# Pairing a Minibinder with the Terminal Strands of a Galectin

An exposed β-strand poses a double chemical problem. Its backbone needs hydrogen-bond partners in the proper register, while its side chains, some oily and some charged, need neighbors of suitable shape and polarity. The site considered here, on a galectin sequence from the fish group Clupeocephala, presented such strands near both ends of the chain.

Target sequence: MMKDMIIKNMTFKVGQTLTVVGVIKSDPKRFAVDIGESEDRIALHFNPRFDDSKDINIIVCNSFDGGSWRQEQREKSFPFSPGKEFKISIQFTCSEFVVTLPNGSTFHFPNRMGAEKYSVMGFHGDVVIRSIEIK

Starting minibinder, 73 residues: MIYITQDKEGNLEIDVNIKGDKEELTIRLEGNLVTVSFIYLILEGGKLKKKRITVYSNRKTGEVKVEEEELPQ

All structures and binding effects described here were predicted by computation, not measured in a laboratory.

In the starting model, binder strand 2 paired with the target backbone at D4, I6 and K8, and strand 3 paired with it at R130, I132 and I134. Each design was made by editing the incumbent, the best-ranked binder up to that point, and its edits were carried forward only if it ranked better.

## Side chains along the paired strands

The first design, L12->W/D15->L/E24->L, ranked far worse than the start. Binder L12 had rested against target M2 and M5, D15 had touched target K8 and hydrogen-bonded to N9, and E24 had grazed target I134. The variant could not be placed reliably on the target, so no new contacts were available to explain the loss.

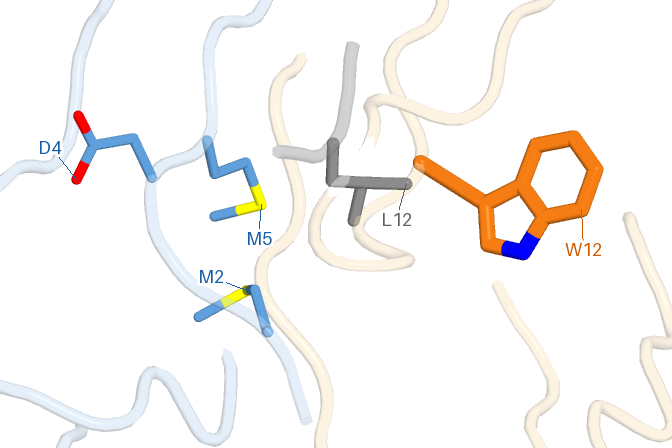
L12->W is laid onto the earlier pose, with the old side chain gray, the new one orange, and target M2, D4 and M5 blue. In every panel, a dashed line is a polar contact in that particular model; the description keeps to bonds found in a majority of the models.

With V16->E/I27->L/R59->Y, predicted binding was essentially unchanged. Binder E16 lay against target N9 and M10 but lost valine's backbone bond to K8. Binder L27 kept the contact with target I7 and added M5 and I132, while loop position 59 stayed peripheral. Gains and losses may have cancelled.

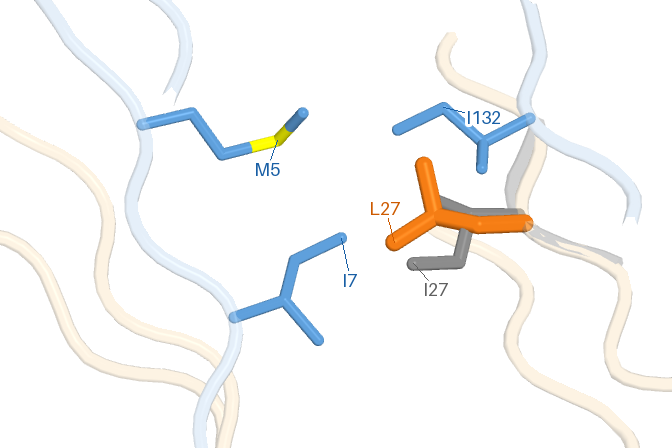
I27->L is shown with target M5, I7 and I132.

Combining L12->W/L29->Q greatly reduced predicted binding. Both positions kept their backbone pairing, but tryptophan no longer reached target M2. Glutamine exchanged leucine's nonpolar contacts with target M5 and I129 for a hydrogen bond to the I129 backbone, plausibly a poor trade on an oily surface.

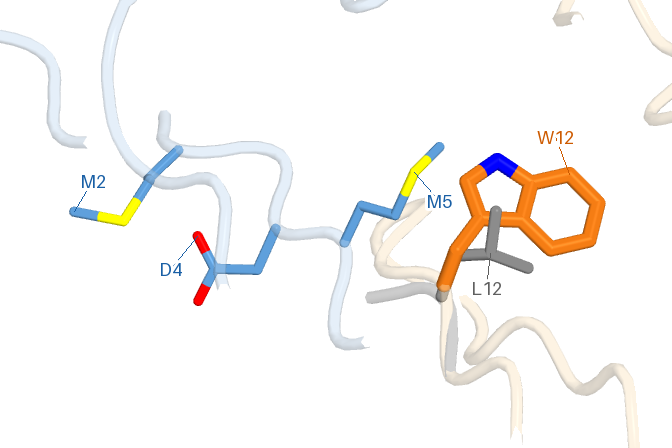
L12->W appears beside target M2, D4 and M5.

The design E9->D/I27->F ranked about level with the incumbent. Loop position 9 only brushed target K3 in either form. The phenylalanine left target I7 for M5, I129, S131 and I132, while binder L29 lost its hold on M5 and I129. The ring seemed to take over its neighbor's role without net benefit.

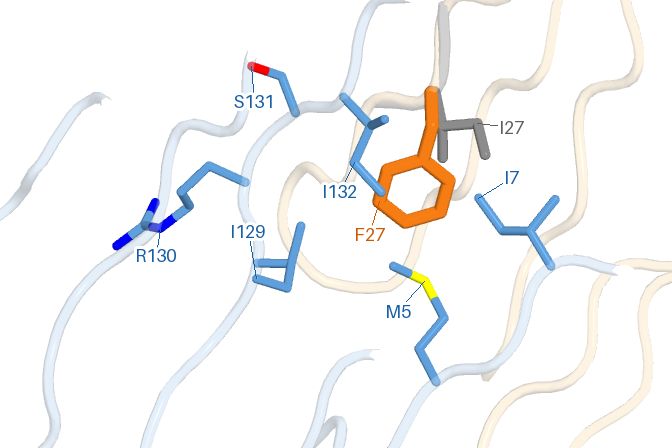
I27->F is drawn among target M5, I7 and I129 through I132.

For I27->Y/L29->I, the prediction was a much weaker binder. Tyrosine also left target I7 for M5, I129 and I132, and isoleucine retained only the backbone bond to target R130. Since a similar rearrangement had been tolerated with phenylalanine, the contacts did not explain the drop. Burial of the hydroxyl or the β-branched shape of isoleucine might have contributed.

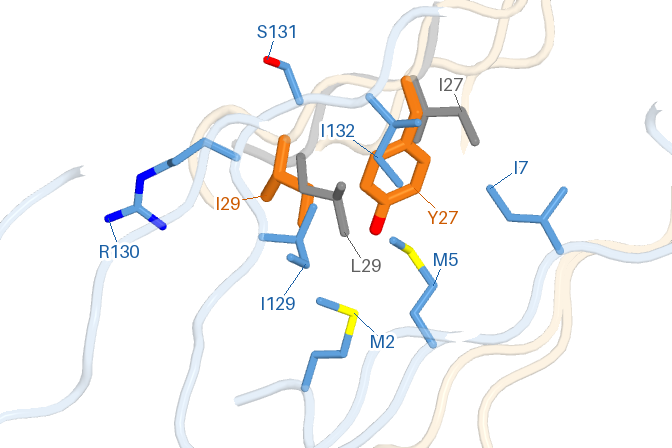
I27->Y/L29->I is shown against target M2, M5, I7 and I129 through I132.

L12->R/D15->L ranked far below the incumbent. Arginine kept the backbone bonds and lost target M2, while bringing a charge beside the nonpolar M5. Binder L15 lay against target K8 and N9 but could not reproduce aspartate's hydrogen bond to N9. Either mismatch could have been costly.

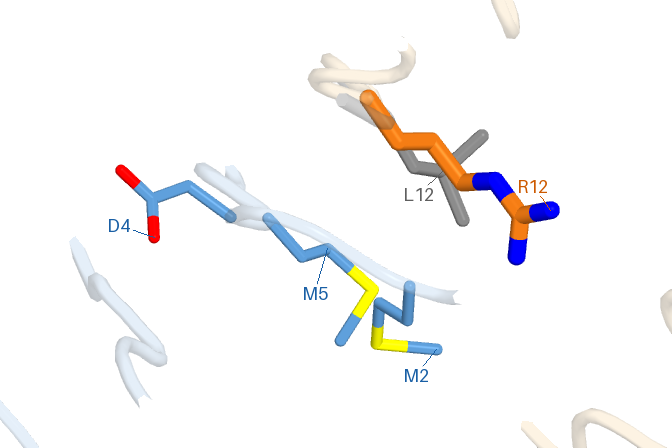
L12->R is seen with target M2, D4 and M5.

Under Q6->Y/I14->Y/L25->M, predicted binding fell sharply. Position 6, on strand 1, made no lasting contact, and Y14 preserved isoleucine's backbone bonds and its contact with target I7. Binder L25 had bridged target M10 and I134, whereas the methionine side chain reached only M10. That loss may have mattered, and new contacts from binder E23 and E24 to target Q16 and K135 did not rescue the design.

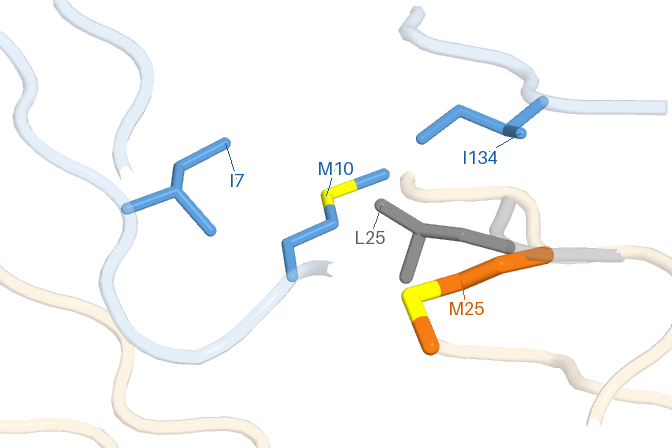
L25->M is pictured with target I7, M10 and I134.

## The surface around target M5

The design L12->F/I27->M/L29->E was expected to bind much more weakly. Phenylalanine preserved the contacts of binder L12, and methionine moved from target I7 toward M5, I129, S131 and I132. Glutamate kept only the backbone bond to target R130. A carboxylate is costly to strip of water, which made it a likely liability beside this nonpolar patch, though its effect was not isolated.

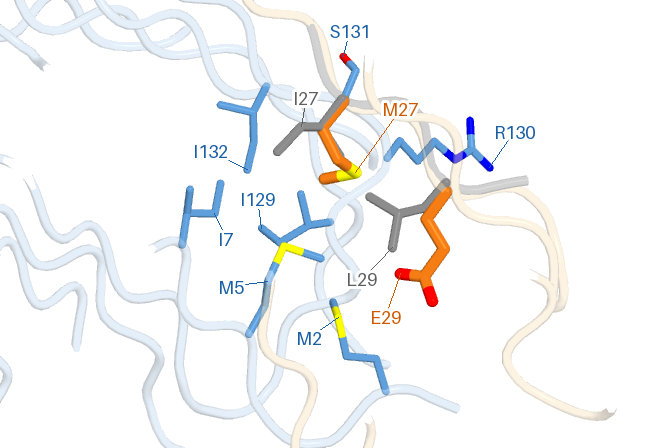
I27->M/L29->E appears with target M2, M5, I7 and I129 through I132.

D15->F/L29->S also ranked far worse. Phenylalanine touched target K8 and N9 without the former hydrogen bond, and serine, probably too short, no longer reached target M5 or I129. Backbone pairing at position 29 survived, which suggested that pairing alone was insufficient.

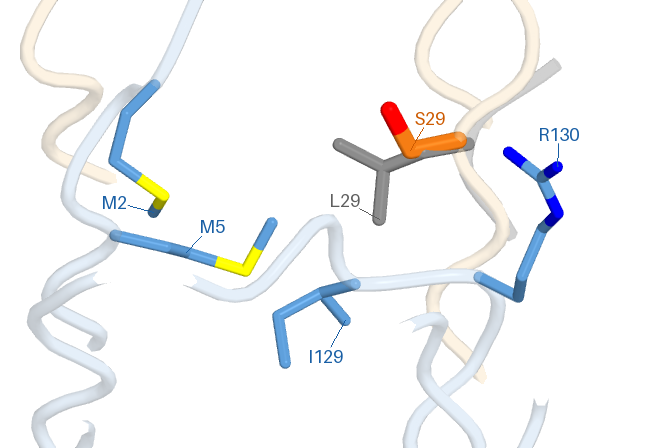
L29->S is drawn beside target M2, M5, I129 and R130.

With L12->R/T26->M, predicted binding was reduced. Arginine again kept target M5 and lost M2, while position 26 skimmed target I132 and E133 before and after. This second loss with arginine, now with binder D15 intact, pointed toward a preference for leucine at position 12.

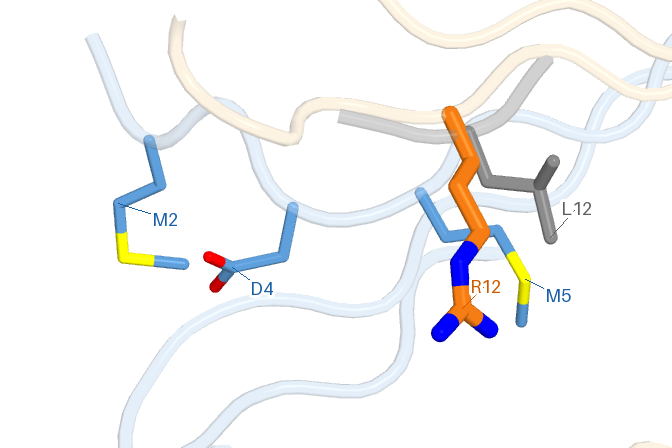
L12->R is shown near target M2, D4 and M5.

## The flanks and middle of the strands

D21->E/T26->N improved predicted binding and became the incumbent. Binder D21 had made no lasting contact, but the longer glutamate just reached target K13, perhaps adding a charge attraction. Asparagine, like threonine, only grazed target I132 and E133, and binder I27 gained contact with target M5. These small changes did not establish which edit helped.

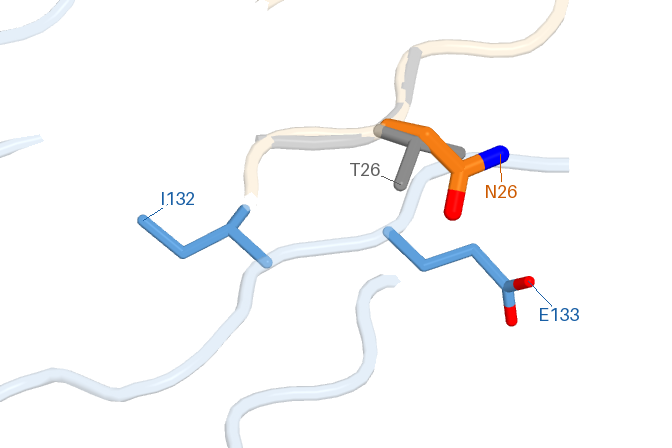
T26->N is pictured beside target I132 and E133.

On this new background, G10->R/I14->M ranked far worse. Glycine had scarcely met target K3 and D4, whereas arginine lay against target I6 and formed a salt bridge with E39. Methionine added contact with target I7. However, binder N11 lost its hydrogen bond to target D4, and binder E13 and I27 lost close contact with target K8 and M5, respectively. The new contacts may have come at the expense of the existing fit.

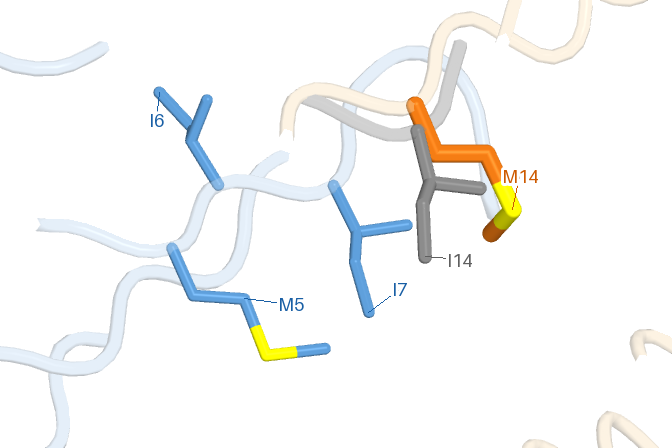
I14->M is seen with target M5, I6 and I7.

E13->Y/E23->D/E24->M greatly reduced predicted binding. Binder E13 had lain across target I6 and K8, forming a salt bridge with the lysine. Binder E24 had rested on target K135, and E23 had brushed target M10. No dependable pose emerged, so removing acids beside target lysines remained only a plausible cause.

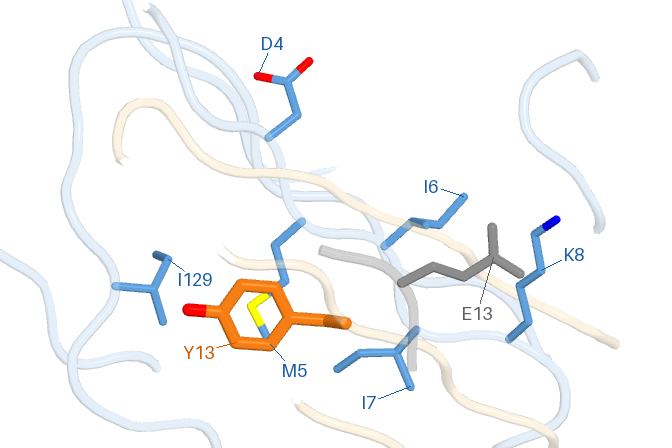
E13->Y is laid onto the earlier pose beside target D4 through K8 and I129.

The design D15->Q/L29->D was predicted to be a weaker binder. Glutamine touched target K8 and gave up the hydrogen bond to N9, which binder N17 now supplied. Aspartate lost the contacts with target M5 and I129, as the other polar replacements for binder L29 had done.

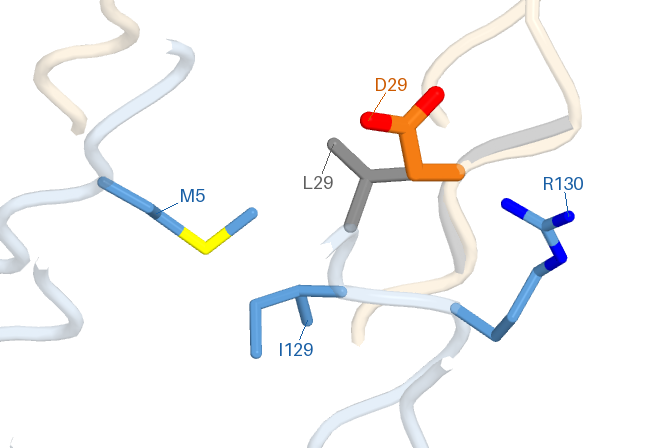
L29->D appears with target M5, I129 and R130.

After I14->R/I27->V, the design ranked far below the incumbent. Position 14 lost its backbone bonds to target I6 and K8, and the shorter valine lost target M5 and I7. The binder shifted so that its own Y3 and T5 paired with target K8 and I6 instead. A charge at position 14 may have been incompatible with the original arrangement.

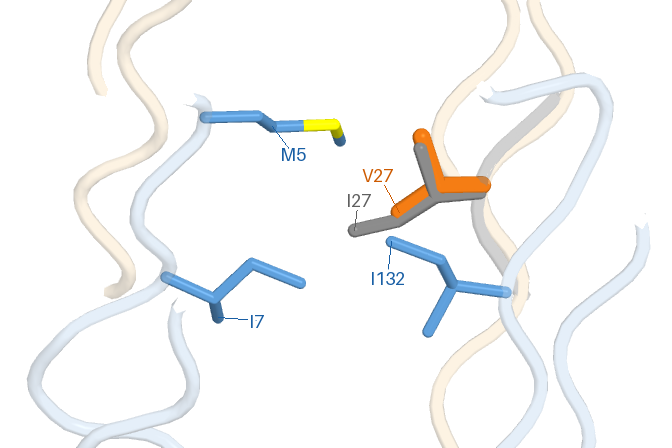
I27->V is drawn with target M5, I7 and I132.

## Along binder strand 3

N26->T/R28->L/L29->F left predicted binding about the same, and its edits were not kept. Positions 26 and 28 stayed at the margin of the interface. Phenylalanine retained leucine's contacts with target M5 and I129 and added M2 and R130, although binder I27 lost target M5. It was the only replacement at position 29 that still covered this patch, which probably explained why it was tolerated.

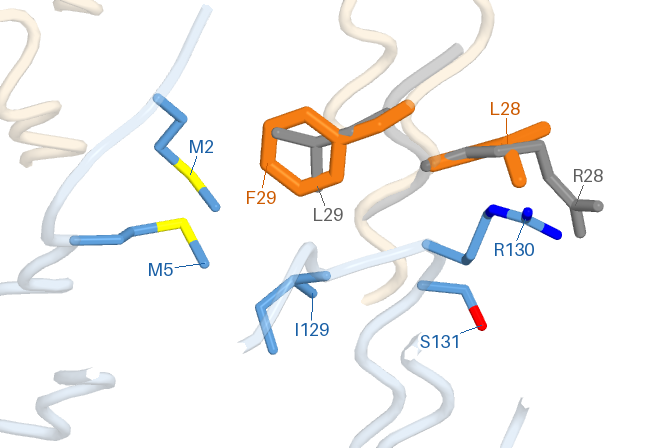
R28->L/L29->F is shown with target M2, M5, I129, R130 and S131.

K22->H/N26->Y/R59->F ranked better and replaced the incumbent. Lysine had touched target M10 and hydrogen-bonded to the N9 backbone. Histidine kept M10, lay against target T11 and bonded to its backbone, and made a backbone hydrogen bond to K13. Tyrosine spread over target S131 and E133, where asparagine had made little contact, while position 59 stayed clear of the target. Binder L25 and F38 also gained contacts with target I7 and M10, respectively. The rings at positions 22 and 26 plausibly extended the interface, but neither was tested alone.

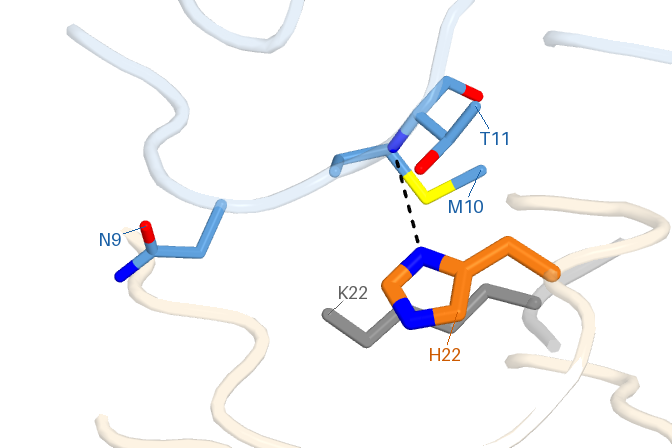
K22->H is pictured with target N9, M10 and T11.

## The interface as a whole

The best design carried D21->E/K22->H/T26->Y/R59->F relative to the start, and it ranked far better than that design. In its model, binder E21 and E23 both formed salt bridges with target K13.

Final sequence: MIYITQDKEGNLEIDVNIKGEHEELYIRLEGNLVTVSFIYLILEGGKLKKKRITVYSNFKTGEVKVEEEELPQ

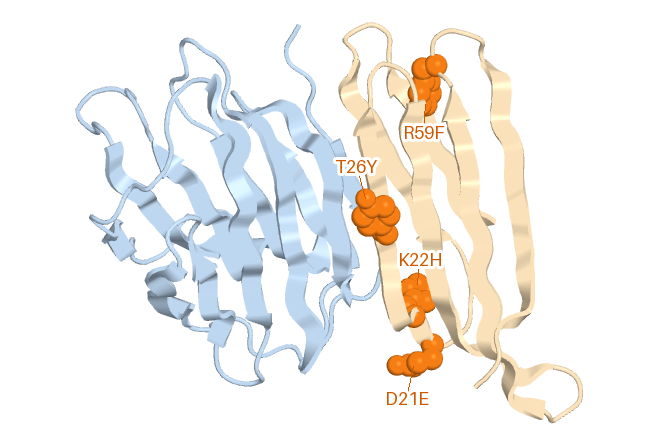
The whole complex shows the target in pale blue and the binder in pale orange, with side chains that differ from the start as orange spheres.

The predictions favored backbone pairing through binder positions 12, 14, 16, 25, 27 and 29, with nonpolar side chains covering target M5, I7, M10, I129, I132 and I134. Binder L12, I14 and L25 were best left alone, although they were only ever edited in combination. Position 27 tolerated leucine or phenylalanine, and position 29 tolerated phenylalanine.

Around this core, the predictions favored acids at binder positions 13, 21, 23 and 24 near target lysines, aspartate at 15 beside target N9, and histidine at 22 together with tyrosine at 26. They disfavored designs with aromatic or charged residues at 12 or 14, polar residues at 29, or the acids removed from beside target K8 and K135.